# Mutating a minibinder against EthD

The target is the ethyl tert-butyl ether degradation protein EthD from Stenotrophomonas chelatiphaga.

Target sequence: MLVSYAGRLGDRFDREYYMTRHIPMVEEAWMPLGLQSTDVLFSANGDQEIAAVCLCKFKTEGAMHAALSAPETVAIMSDIERFTDIAPTRRILAGP

Starting minibinder: MVEVVKKDIESKGYTVLSVEELKEYPERPDALFFKLVARKDGRLDYIYARVYKESGEVIVLGV

A model of the two together, with the target as the first chain:
Amino acid sequence: MLVSYAGRLGDRFDREYYMTRHIPMVEEAWMPLGLQSTDVLFSANGDQEIAAVCLCKFKTEGAMHAALSAPETVAIMSDIERFTDIAPTRRILAGP
Amino acid sequence: MVEVVKKDIESKGYTVLSVEELKEYPERPDALFFKLVARKDGRLDYIYARVYKESGEVIVLGV
């Protein structure tokens, strides 16, 4: 699952909160359900087109569905407003 | 607001199977929070969305 936050000048994205609070919350909830990794990238020069990208890798598509449908996921989604108001693009991708 | 979020998600090519308003979590006074179960291209998806009360704008949430 790929999530990207496209940023514009002045858009809020709290990188420290994302890495130290939100991502650990996601990993704690979803690793028992088959999450294998969360790979986070930020724009290298603080450039304005991408605020953040997160690649969430799951063991199987079934593990991803279990994570997204889990009751713990409501808390994850409700936490988003603490670090951003940017509307992300979300895509489901297949590995090789 | 259920119909607003449903129509928005359908406009993206989904068939909406269920919509649940998530009332028990802290919410912004200007928006509502929803969980949807939907299908697109034969695939099941679980969508979380915030809907702004005044504008009807729908924001699909990520991670």

Every structure and change in binding described here was predicted by computer, not measured.

## The loops and neighboring strands

Step 1 made R28E in the starting design, our first reference. This loop arginine lay against target E81 and formed a salt bridge with D85. Predicted binding was sharply reduced. No reliable complex emerged, plausibly because glutamate would repel both acidic partners.

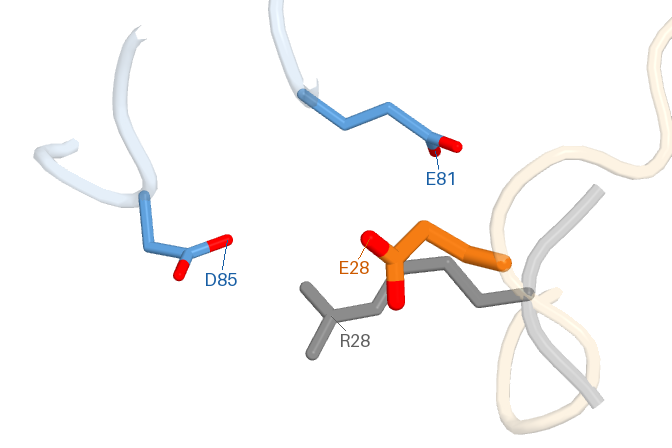
R28E overlaid on the earlier pose near target E81 and D85, with the old side chain gray, the new one orange and target residues blue. Here and below, any dashes link polar atoms that lie close in one sampled model; the description keeps to bonds found in a majority of the models.

Step 2, I59S+L61Y, changed a strand residue touching target A87 and a loop residue touching M77. Predicted affinity was far lower, and the binder's placement became uncertain. Serine offers less nonpolar surface and tyrosine needs more room, so either could be responsible.

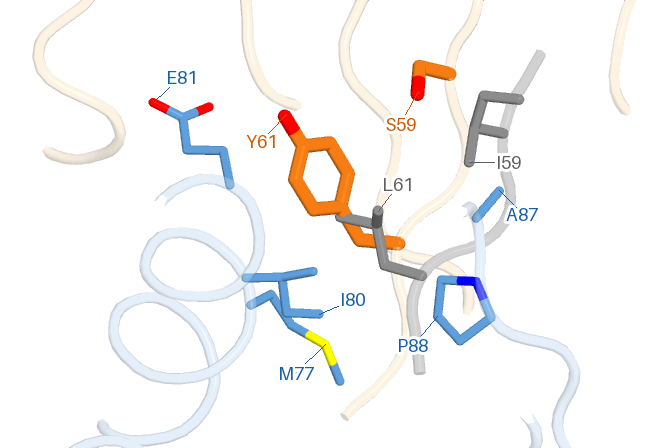
I59S+L61Y with target M77, I80 and A87.

Step 3 was F33M+Y46I. Binder F33 had no consistent contact, while Y46 rested on target H65, L68 and S69. The pair came out ahead in the prediction and became the reference. M33 reached target M77 and S78, and I46 kept H65 and L68 while adding a backbone hydrogen bond to R90. Slimmer side chains may have let the sheet settle better, despite losses such as binder K35's hydrogen bond to target S69.

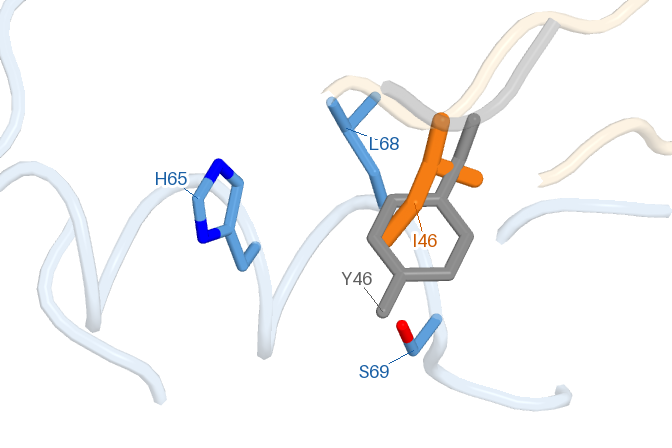
Y46I beside target H65, L68 and S69.

Step 4 tried R28Q+G62W. Binder R28 still paired with target D85, and G62 grazed V3, Y5, M77, I80 and P88. Predicted binding was much weaker, with no trustworthy pose. Losing the charge or crowding the space around glycine could each explain it.

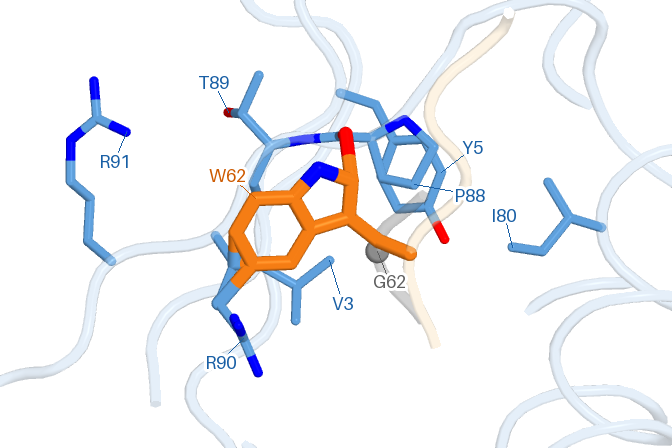
G62W among target V3, Y5, I80 and P88.

In step 5, L61F alone replaced the leucine touching target M77. It fell far behind in the prediction and could not be placed reliably. As with the earlier tyrosine, a rigid ring may fit poorly here.

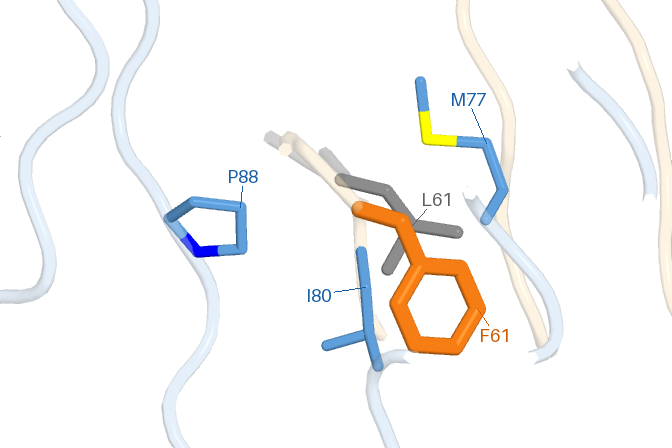
L61F near target M77, I80 and P88.

Step 6, E27Q+G62Y, altered a glutamate lying against the like-charged target E81, plus the glycine that skimmed V3 and Y5. Predicted affinity dropped steeply, and no convincing complex formed. Removing a repulsion should help in principle, so I suspect the bulk at 62.

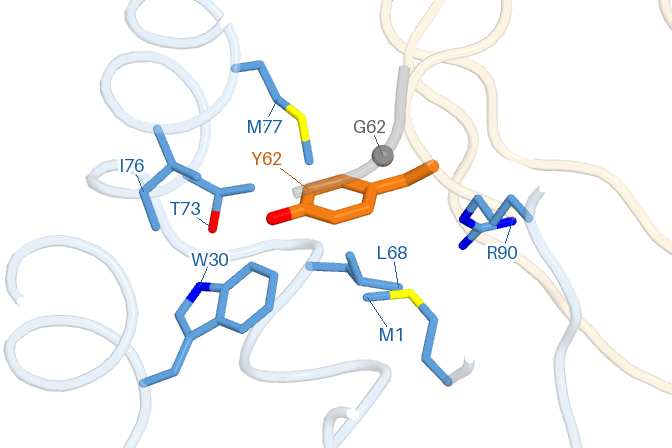
G62Y overlaid on the earlier pose, near target W30, L68 and M77.

## The third strand's charges and the loop by target S78

Step 7 was R43N+D45N. Binder R43 formed a salt bridge with target E61, and D45 formed one with R90. Predicted binding was greatly reduced. N43 had no lasting contact and N45 only brushed R90, suggesting that at least one of these charge pairs matters.

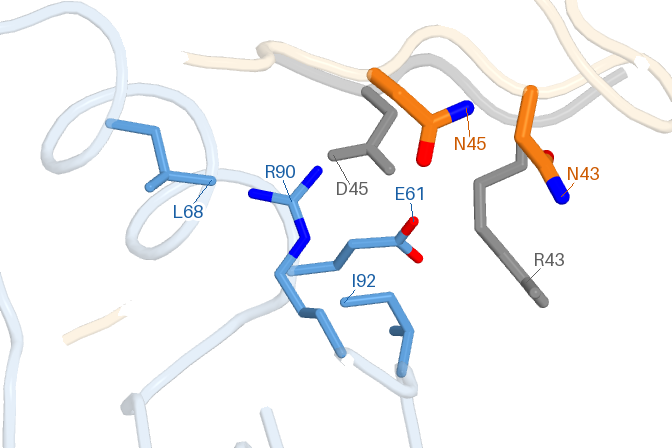
R43N+D45N with target E61 and R90.

Step 8, Y25L, changed a loop tyrosine lying on target V74, A75 and S78. Predicted binding was improved, and this became the reference. Leucine kept V74 and A75 and made a backbone hydrogen bond to S78, while binder V63 regained contact with target V26. The smaller side chain may let the loop sit closer to the helix.

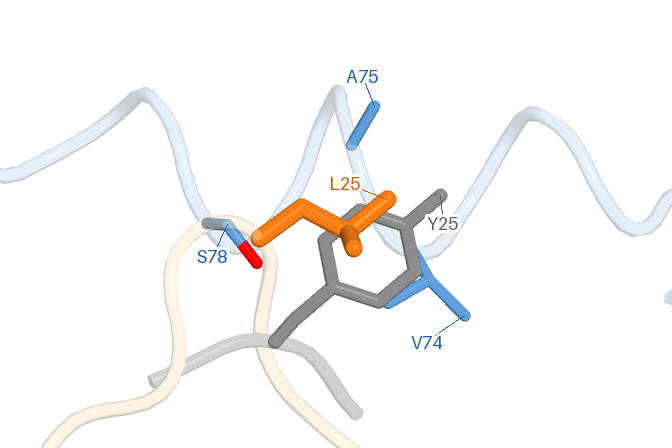
Y25L against target V74, A75 and S78.

Step 9 put P26V next door, where proline only skimmed target R82. Predicted affinity was lower. Valine found no stable partner, and binder L25 and Y48 lost their packing on target A75 and L68, respectively. Proline may help by holding the loop's shape.

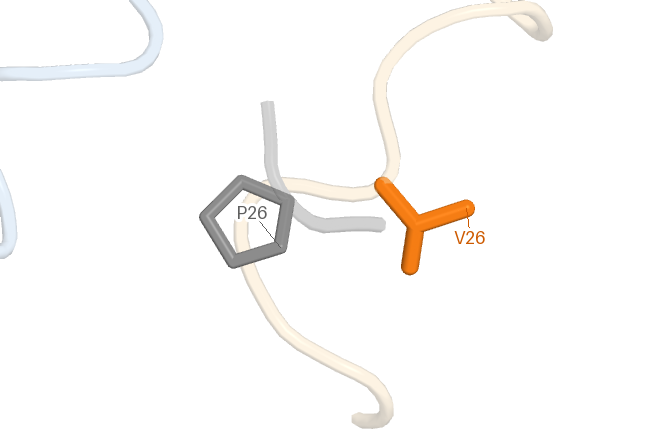
P26V with the old binder overlaid on the new pose and no target residue close enough to show.

## The binder's tail and the central interface

Step 10, D45F+G62R, replaced the salt-bridge partner of target R90 and the glycine lightly touching V3, Y5 and M77. Predicted binding was far weaker, with no dependable pose. Phenylalanine cannot pair with R90's charge, and arginine adds bulk and positive charge nearby; either could be the cause.

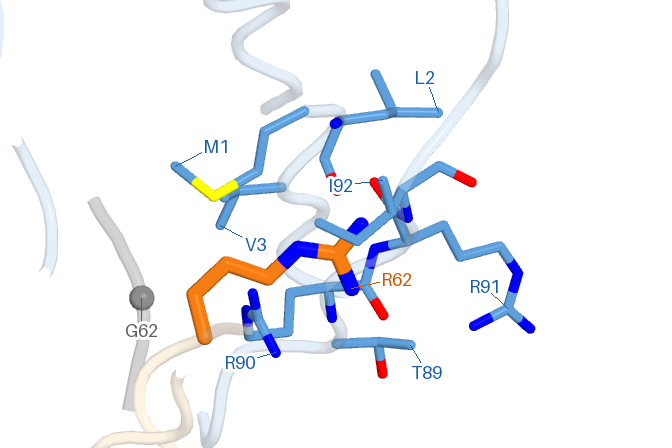
G62R overlaid on the earlier pose, near target V3 and R90.

Step 11 made V63L. The terminal valine nestled against target M1, V3, V26 and W30, with backbone hydrogen bonds to Y5 and Y18. The variant came out far behind in the prediction. Leucine kept all but V26, and binder E24 and R50 gained polar contacts, but binder I59 left target A87. The longer side chain may shift the tail, though the contacts hardly explain so large a drop.

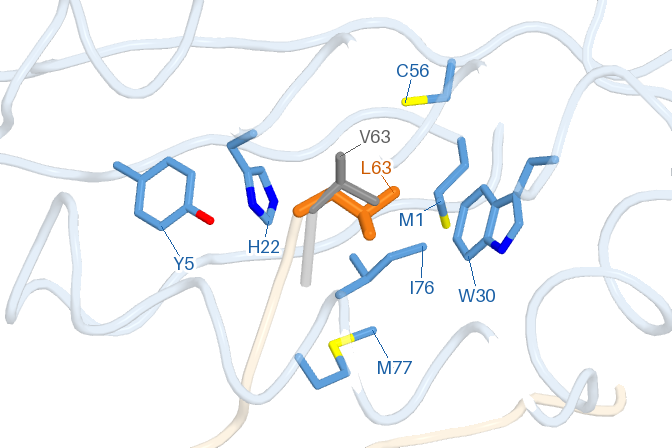
V63L among target M1, Y5 and W30.

Step 12 was Y48W+E57R. Binder Y48 hydrogen-bonded to the backbone of target L68 and touched L68, T73 and M77; E57 had no regular partner. Predicted affinity was higher, so both mutations entered the reference. W48 kept the hydrogen bond and covered T73, V74 and M77. Binder V63 traded target V26 for C54, and L25 lost its packing. With R57 still making no lasting contact, tryptophan's broad ring is the likelier cause, though it was never tested alone.

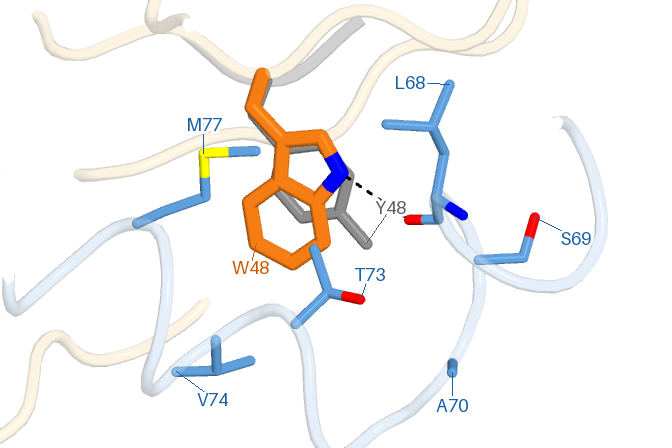
Y48W with target L68, T73, V74 and M77.

## Contacts along the target's helices

Step 13, E24Q+L61I, changed a glutamate near the like-charged target E81 and the leucine on M77 and I80. Predicted binding was heavily reduced, leaving the pose unresolved. Given the earlier results at 61, leucine's exact shape may matter, although E24Q could have contributed.

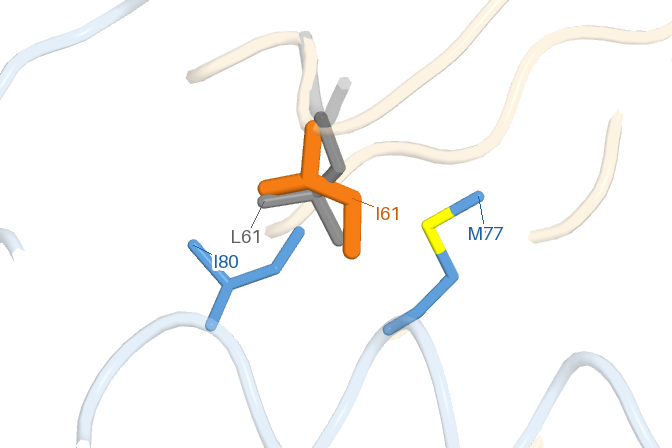
L61I overlaid on the earlier pose beside target M77 and I80.

Step 14 tried L22A+E27P. Binder L22 leaned on target V74, while E27 no longer had a persistent contact. Predicted binding was weaker. A22 scarcely reached V74, P27 found no partner, and binder V63 lost target C54. Reduced nonpolar contact or a stiffened loop could account for it.

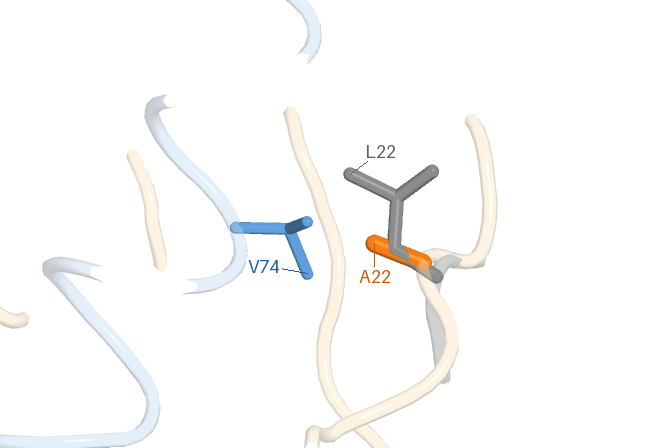
L22A opposite target V74.

Step 15, I46H, replaced the isoleucine that touched target H65 and L68 and made a backbone hydrogen bond to R90. Predicted affinity was much lower. Histidine kept H65 and L68 and added S69, and binder K35 again bonded to target S69. However, the R90 bond vanished, as did binder L44's backbone bond to target H65. This resembled the original tyrosine's contacts, suggesting that a polar ring holds the strand less favorably.

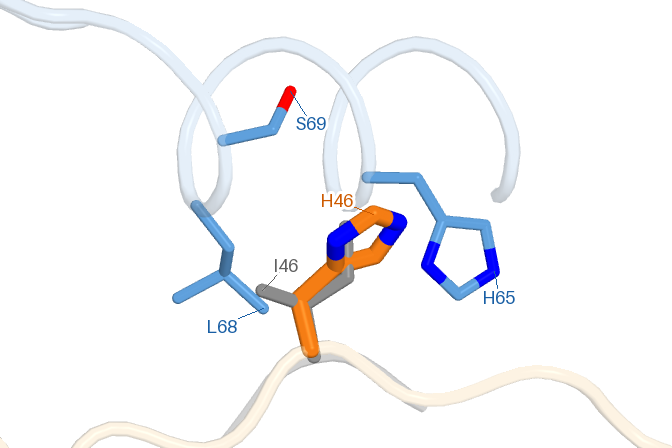
I46H beside target H65, L68 and S69.

Step 16 was E24M+A49P. Binder E24 sat near target E81, and A49 had no sustained contact in the third strand. The pair came out behind in the prediction. M24 only brushed target S78 and E81, and P49 gained no partner. Proline lacks a backbone NH and may have disturbed the sheet, outweighing any relief of repulsion.

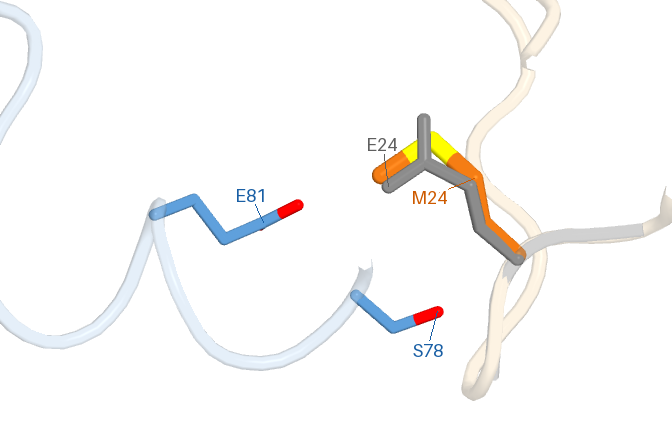
E24M near target S78 and E81.

## What the target wants

The best design was the reference from step 12, carrying Y25L+F33M+Y46I+Y48W+E57R. It had a confidently modelled interface and much stronger predicted binding than the start.

Final minibinder: MVEVVKKDIESKGYTVLSVEELKELPERPDALMFKLVARKDGRLDIIWARVYKESGRVIVLGV

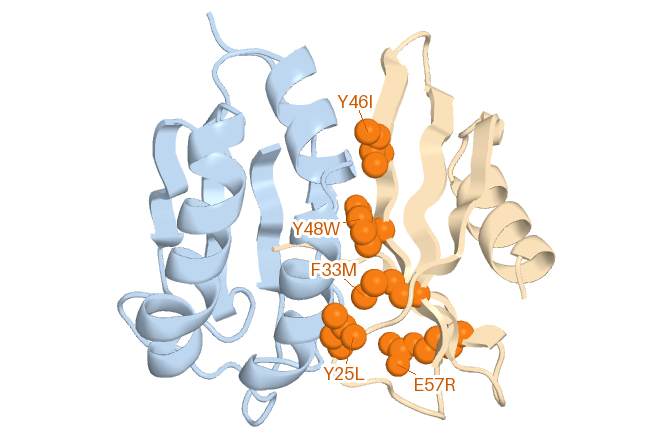
The final complex, with the target pale blue, the binder pale orange and side chains differing from the start as orange spheres.

The predictions favor nonpolar coverage of the target's helices: binder I46 on target H65 and L68, W48 on T73, V74 and M77, M33 on M77, and L22 on V74. Leucine beat tyrosine at binder 25, and proline appears useful at 26. Backbone hydrogen bonds from binder L25, L44 and I46 to target S78, H65 and R90 accompany this packing.

At the edges, they favor complementary charges: binder R28 near target E81 and D85, R43 opposite E61, and D45 opposite R90.

In the tail, they favor keeping binder I59 on target A87, L61 on M77 and I80, glycine at 62, and V63 against V3, W30 and C54, with its backbone bonded to Y5 and Y18. Avoid an aromatic at 61, leucine at 63, histidine at 46 and an acid at 28. Bulk at 62 and proline within the third strand also look unfavorable, though both were tried only alongside other mutations.